# Nanobody replacements against an HrcA C-terminal domain-containing protein

The starting nanobody covered a patch of helices and loops, part charged and part hydrophobic, on a bacterial heat-inducible transcription repressor HrcA C-terminal domain-containing protein. All structures and binding changes described here were computed, not measured.

Target sequence: MKKVDNRKIQVLKYIVERYLETGDVLGSKSLLDQYNLGVSSATIRNDMAALEKMGLIFQPYNSAGRLPTDRGIRVFVDYLMDELPTVLLDDERNIPNFVRDGLIDDILYSLIERLTHRTHEVTFACIPSEGVLSYLGITHLLENMSEGQGSDVYHIVRFLENKKIFIDTLEHLQISPRVSVFIGEEHIGGDLKNSTIIAKKFMLNGYEGYLGIIGSIKMDYSFNIAALRQVL

Starting nanobody: DVQLVESGGGLVQAGGSLRLSCAASGFTFSKSYMYWGRQAPGKGREWVSGIRGKNGIKAYASSVKGRFTISRDNAKNTLYLQMNNLKPEDTALYYCAKGLLGYFFSPDYWGQGTQVTVSS

Predicted structure:
């Protein structure tokens, strides 16, 4: 990560967080008024200029505040992965253990059911060697995406329905046992450029596979990462 | 205007309990991540507990899990933190915060705080 100091990271975080929450731009005045940064307006403007020069934020219109670029979201997610505290999620409907013994299909269903319940995202599990792909939560995709995002929904569903391409994509992403995040062009791009995959590799009962989340690029990264870290 | 006003702090003996409240206004409370943070003297801010607006799922720092319970009353626009089995290490200024990513100290807004002091 190239030359982004702690204050610039905090400015970037707030711009990304506003975008994820509302889709709105964030300007230097709003940053100063709404957040305790402890610096002058001029300093915030210089930070924003530096972030823009680095390609992490941009101005969508003249005199507008800033939105994050995909690279800006990447830097934010990398910061999250390093700084996310150990948190313990608590479910109202307690599904405390997945089925460790039994048919692999039941085990996978148990995992994705638990994960989709927590995240309200589309969740998936696959075992490439067996040609198995299971997923749940398509209705959440419909609920999460605003009007005008119908083509993004269509493209994600079409991708899930093409098992061979989905599995091949996961095989090429160099997914490790640690949670990994793939934003837009980092996975397949094109029609899927407005989507994010969060995934980890697992070993269970002699099977090697991938478990993850696919949804909007505007998803709740910190919560989804935490949920995936804890599901096994 | 977003406003967050904490209350319920005070002096309590170790092993005791307190319930903190945070009255919220100026935003759609029911859709917002809400959380509690704390800052002990001479230390950085520490995330304590959060509650998701979308589905009400709660999260806790490992240091407070099992002792603290976060809750919200959307009808009253109020966030709560029930703190049981308090320890001297829990002494801090406690503040509520609003933000999309409730697990981090990157809030859009936060309150002035309410002091909790736990004597041994």
């Amino acid at each position: 990560m190239k030359k982004v100091d702690n204050r610039k990271i905090q400015v970037l975080k707030y711009i990304v967080e506003r975008y994820l929450e509302t889709g709105d731009v964030l300007g230097s005045k709003s940053l100063l008024d709404q957040y305790n940064l402890g610096v002058s307006s001029a300093t915030i403007r210089n930070d924003m200029a530096a972030l823009e020069k680095m390609g992490l934020i941009f101005q969508p219109y003249n005199s507008a505040g800033r939105l994050p670029t995909d690279r800006g979201i990447r830097v934010f997610v990398d910061y999250l992965m390093d700084e996310l505290p150990t948190v313990l999620l608590d479910d109202e409907r307690n599904i405390p253990n997945f089925v460790r013994d039994g048919l692999i299909d039941d085990i996978l269903y148990s995992l994705i059911e638990r994960l989709t319940h927590r995240t309200h995202e589309v969740t998936f599990a696959c075992i490439p060697s067996e040609g198995v792909l299971s997923y749940l939560g398509i209705t959440h995709l419909l609920e999460n995406m605003s009007e005008g995002q119908g083509s993004d929904v269509y493209h994600i569903v079409r991708f899930l329905e093409n098992k061979k391409i989905f599995i091949d994509t996961l095989e090429h992403l160099q997914i490790s046992p640690r949670v990994s995040v793939f934003i837009g062009e980092e996975h397949i791009g094109g029609d899927l450029k407005n989507s994010t995959i969060i995934a980890k590799k697992f070993m269970l009962n002699g099977y090697e596979g991938y478990l993850g989340i696919i949804g909007s690029i505007k998803m709740d990264y910190s919560f989804n990462i935490a949920a995936l870290r804890q599901v096994l | 205007d977003v406003q967050l006003v904490e209350s319920g702090g005070g002096l309590v003996q170790a092993g005791g309990s307190l319930r903190l409240s945070c009255a919220a206004s100026g935003f759609t409370f029911s859709k917002s991540y809400m959380y509690w943070g704390r800052q002990a003297p001479g230390k950085g801010r520490e995330w304590v507990s959060g509650i998701r607006g979308k589905n009400g799922i709660k999260a806790y720092a490992s240091s407070v899990k099992g002792r603290f319970t976060i809750s919200r009353d959307n009808a009253k626009n109020t966030l709560y933190l029930q703190m049981n089995n308090l320890k001297p290490e829990d002494t801090a200024l406690y503040y509520c915060a609003k933000g999309l990513l409730g697990y981090f100290f990157s809030p859009d807004y936060w309150g002035q705080g309410t002091q909790v002091t736990v004597s041994s």

Numbering runs sequentially along each chain, not by an antibody scheme. Each mutant was made from and compared with the template, the best design so far.

## Arg52 to Thr, Leu101 to Ile

Threonine in place of Arg52 (CDR2), with isoleucine in place of Leu101 (CDR3), ranked worse. Arg52 had formed a salt bridge with target Asp220, hydrogen-bonded to the backbone of Arg118 and Thr119, and lain against Phe223. Threonine lacks that reach and charge, a plausible cause, although the mutant could not be placed reliably.

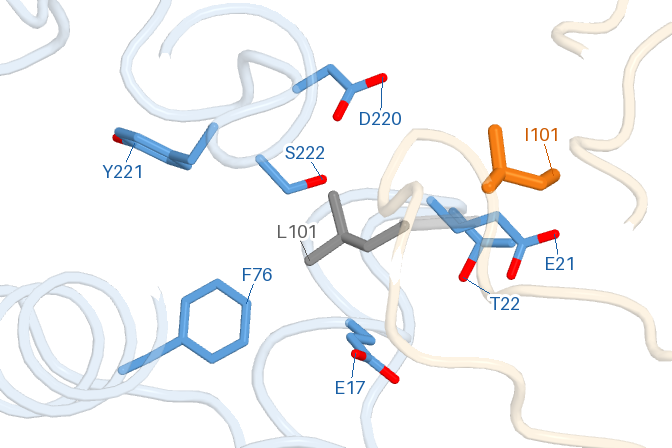
Isoleucine (orange) in place of Leu101 (gray), overlaid on the template's pose, with target Glu21, Asp220 and Ser222 (blue). The close-ups each come from a single predicted structure, whose polar contacts are dashed; the discussion ignores those that don't recur across predictions.

## Phe104 to Tyr, Ser106 to Arg

Computed binding went down with tyrosine in place of Phe104 and arginine in place of Ser106. These CDR3 residues had, respectively, grazed target Ser222 and rested on Tyr14. Added bulk may have fitted poorly, but the new contacts were uncertain.

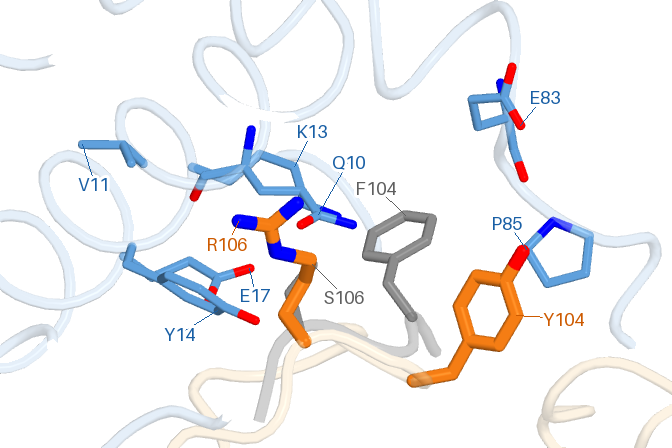
Replacements Tyr104 and Arg106 on the template's pose, with target Tyr14, Glu17 and Glu83.

## Asn55 to Arg, Phe104 to Ile

Arginine in place of Asn55, with isoleucine in place of Phe104, was predicted to be deleterious. Asn55, in CDR2, had hydrogen-bonded to the backbone of target Arg118, a bond that probably depended on its short amide. No dependable complex emerged.

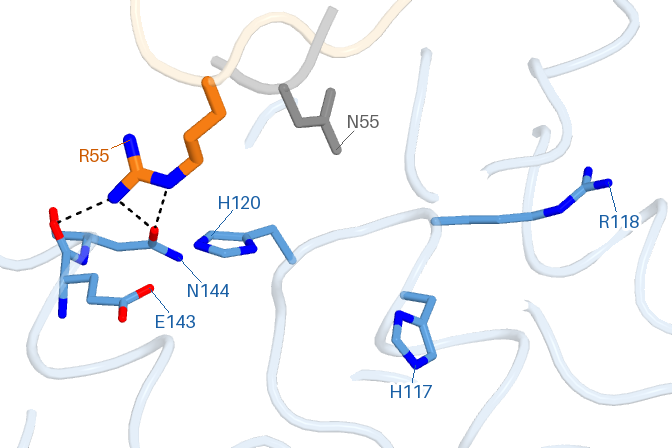
Arginine in place of Asn55, with target His117, Arg118 and His120.

## Leu101 to Val, Asp108 to Ser

The mutant with valine in place of Leu101 and serine in place of Asp108 was inferior by the score. Asp108, in CDR3, had sat near the like charge of target Glu21, but had also touched and hydrogen-bonded to target Tyr35. Any relief of repulsion was apparently insufficient, and the binding mode was unresolved.

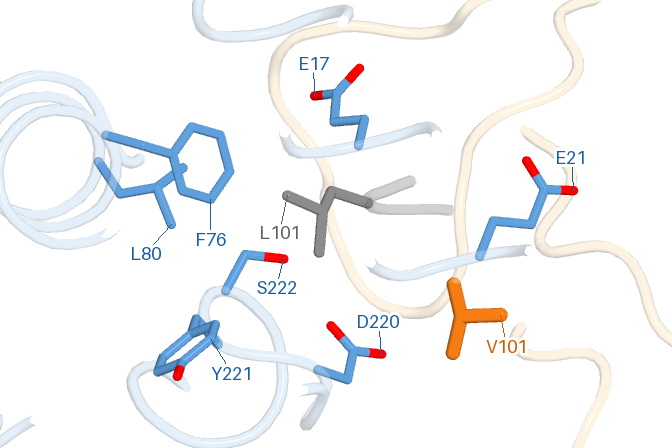
Replacement Val101 on the template's pose, with target Glu21, Phe76 and Ser222.

## Asn55 to Gln, Tyr103 to Asp

The predicted effect of glutamine in place of Asn55 and aspartate in place of Tyr103 was negative. Tyr103, in CDR3, had only brushed target Ser222. The longer amide or the new charge near target acids may have hurt, but no reliable structure distinguished them.

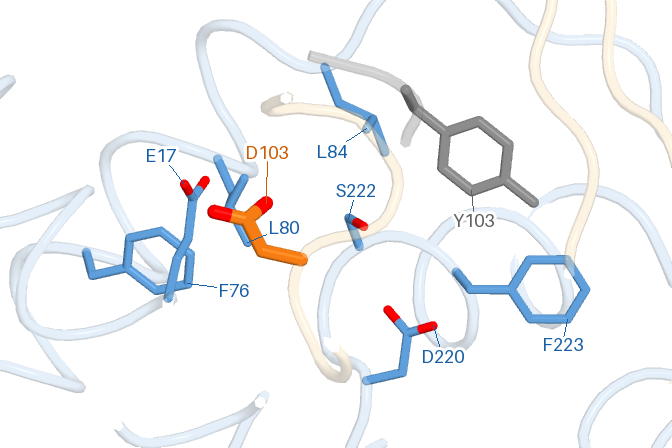
Replacement Asp103 on the template's pose, with target Glu17, Asp220 and Ser222.

## Arg52 to Asp, Ala59 to Met

Aspartate in place of Arg52 and methionine in place of Ala59 ranked worse. Ala59, in CDR2, had skimmed target Val87, Leu88 and Leu89. The mutant's placement was doubtful, but reversing the charge at 52 probably turned attraction to target Asp220 into repulsion.

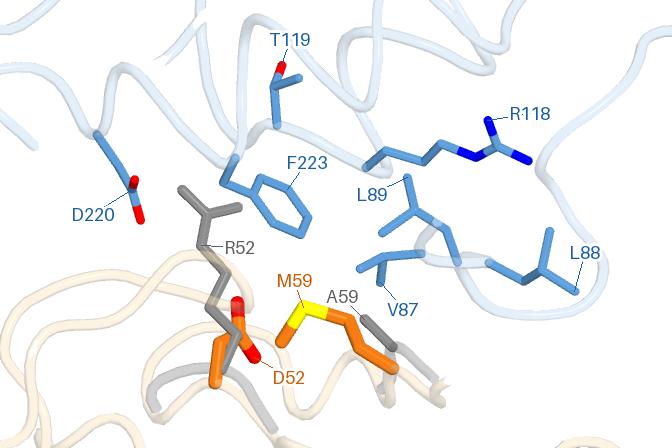
Replacements Asp52 and Met59, with target Val87, Leu89 and Asp220.

## Asn55 to Phe, Leu100 to Val

With phenylalanine in place of Asn55 and valine in place of Leu100, computed binding fell. Leu100, in CDR3, had made only glancing contact with target Glu17 and Glu21. No clear arrangement was found, possibly because phenylalanine cannot supply asparagine's hydrogen bond.

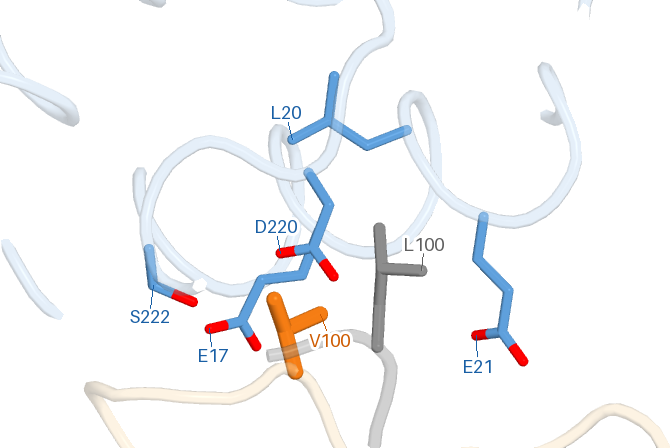
Replacement Val100 on the template's pose, with target Glu17, Leu20 and Glu21.

## Arg52 to Met, Ser106 to Gly

Methionine in place of Arg52, with glycine in place of Ser106, was inferior by the score. Methionine is long but cannot form the salt bridge, and glycine offers target Tyr14 no side chain. Either loss could explain the poorly defined complex.

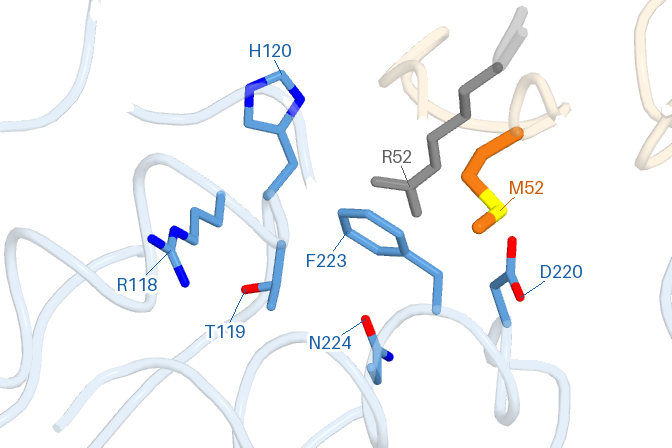
Methionine in place of Arg52, with target Arg118, Asp220 and Phe223.

## Arg52 to Trp, Asn55 to Asp

Tryptophan in place of Arg52 and aspartate in place of Asn55 had a negative predicted effect. Both original side chains had bonded to the backbone of target Arg118. A rigid ring and a carboxylate probably could not reproduce those bonds, though their positions remained uncertain.

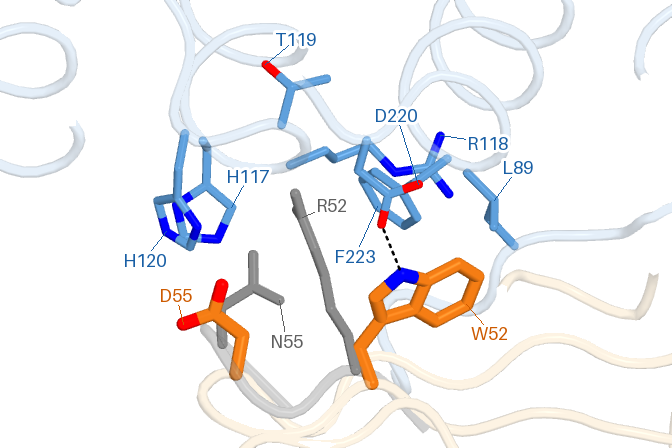
Replacements Trp52 and Asp55, with target Arg118, Thr119 and Asp220.

## Ile57 to His, Leu100 to His

Histidine in place of both Ile57 and Leu100 was predicted to be deleterious. Ile57, in CDR2, had leaned on target Arg118 and Phe223. A polar ring may have suited that spot less well, but no trustworthy model showed it.

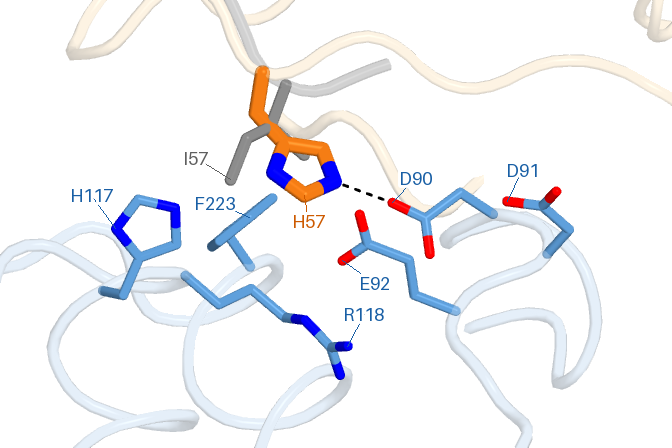
Histidine in place of Ile57, with target Asp90, Arg118 and Phe223.

## Arg52 to Tyr, Ile57 to Glu

The mutant carrying tyrosine in place of Arg52 and glutamate in place of Ile57 ranked worse. Both residues had touched target Phe223. Losing a positive charge and adding a negative one near target Asp220 and Asp90 may explain why no convincing fit appeared.

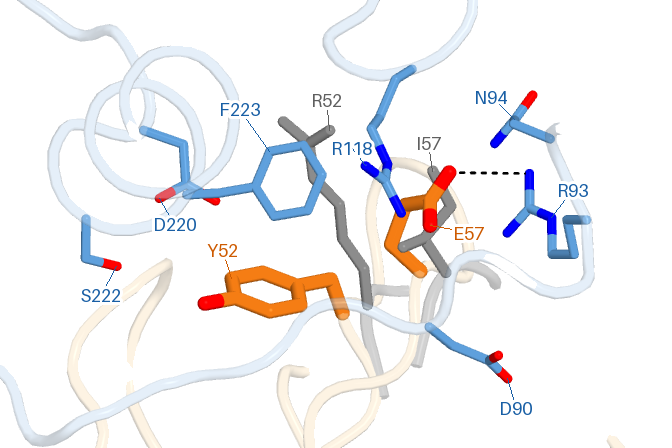
Replacements Tyr52 and Glu57, with target Asp90, Asp220 and Phe223.

## Ile57 to Val, Ala59 to Leu

Valine in place of Ile57, with leucine in place of Ala59, was predicted to be beneficial. Val57 kept the contact with target Phe223 and exchanged Arg118 for Leu89. Leu59 settled against the same two residues, whereas alanine had scarcely reached the target. Together they appeared to cover this hydrophobic patch better, and both entered the template.

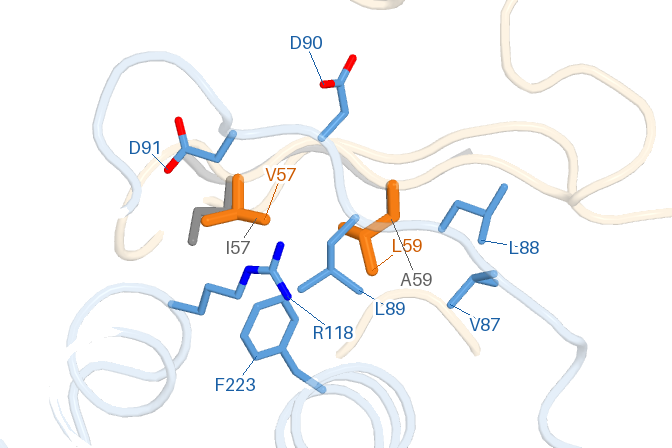
Replacements Val57 and Leu59, with target Val87, Leu89 and Phe223.

## Leu101 to Lys, Tyr103 to Leu

With lysine in place of Leu101 and leucine in place of Tyr103, computed binding went up sharply. In the updated template, Leu101 had touched target Leu20, and Tyr103 had lain against Leu84, Val87 and Ala226. Lys101 hydrogen-bonded to the backbone of target Leu20 and Lys218 and rested against Glu21 and Asp220, acidic neighbors that probably suited its charge. Leu103 met target Lys13 and Leu80.

The nanobody's Gly102 and Phe104 also gained backbone hydrogen bonds to target Ser222, suggesting that CDR3 had reseated. Both replacements were carried forward, their separate contributions unknown.

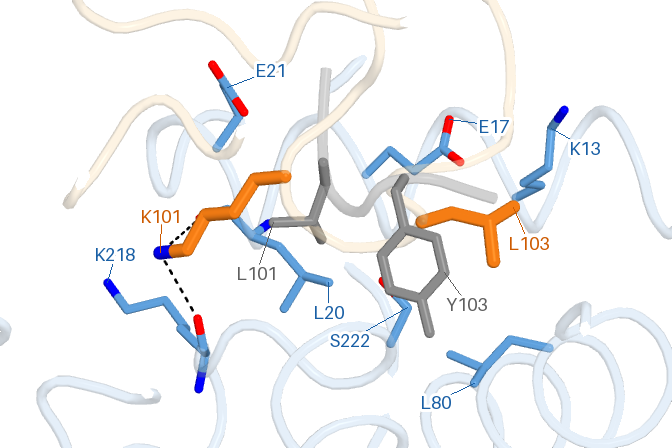
Replacements Lys101 and Leu103, with the old nanobody overlaid on the new pose, among target Lys13, Leu20, Glu21 and Lys218.

## Ser32 to Tyr, Phe105 to Gly

Tyrosine in place of Ser32, with glycine in place of Phe105, was superior by the score. Position 32, in CDR1, had no persistent target contact before or after, while position 105, in CDR3, gave up target Glu83, Leu84 and Pro85. These local contacts did not explain the gain.

Glycine may have let the loop adjust. The backbones of Lys101 and Gly102 gained hydrogen bonds to target Glu21, and Leu103 reached target Leu20. Meanwhile, Lys101 lost its bonds to target Leu20 and Lys218, and Gly102 its bond to the Ser222 backbone. Both replacements joined the template.

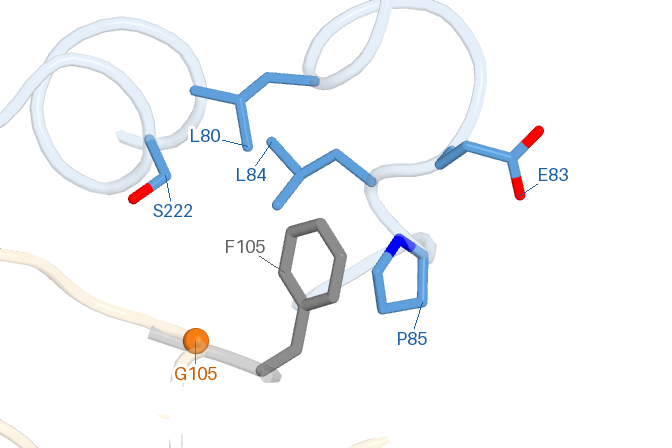
Glycine in place of Phe105, with target Glu83, Leu84 and Pro85.

## Arg52 to Tyr, Leu103 to Tyr

Tyrosine in place of both Arg52 and Leu103 ranked far worse. Arg52 had retained its original contacts, and Leu103 had nestled among target Glu17, Leu20, Phe76 and Asp220. The mutant had no credible placement. The missing salt bridge was a likely cause, though a ring may also no longer have fitted at 103.

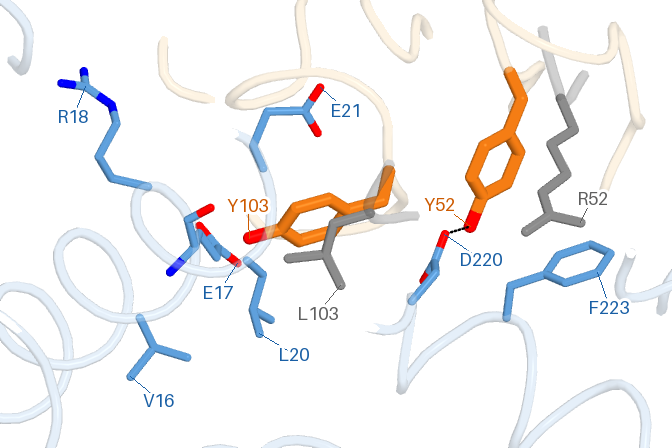
Replacements Tyr52 and Tyr103, with target Glu17, Leu20, Asp220 and Phe223.

## The resulting design and the target's preferences

The best design ranked far better than the start and carried Tyr32, Val57, Leu59, Lys101, Leu103 and Gly105.

Its sequence: DVQLVESGGGLVQAGGSLRLSCAASGFTFSKYYMYWGRQAPGKGREWVSGIRGKNGVKLYASSVKGRFTISRDNAKNTLYLQMNNLKPEDTALYYCAKGLKGLFGSPDYWGQGTQVTVSS

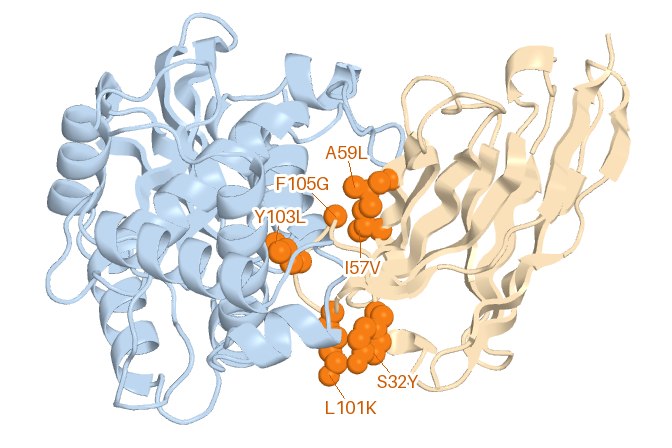
The whole complex, with the target pale blue, the nanobody pale orange and the changed side chains as orange spheres.

The predictions favored arginine at 52, facing target Asp220, and asparagine at 55, bonding to the target backbone. Every mutant that replaced either ranked worse, although each carried a second change. Aliphatic side chains at 57 and 59 suited target Leu89 and Phe223, beside the unchanged framework contacts of Trp47, Tyr60 and Lys65.

In CDR3, the predictions favored lysine at 101 beside target Glu21, leucine at 103 against target Leu20 and Phe76, and phenylalanine at 104 against target Leu84, Val87 and Phe223. Glycine at 105 was favored together with tyrosine at 32. With the caveat that no replacement was tested alone, the predictions argued against acids at 52, 55, 57 or 103, and against aromatic rings in place of the hydrogen-bonding side chains at 52 and 55.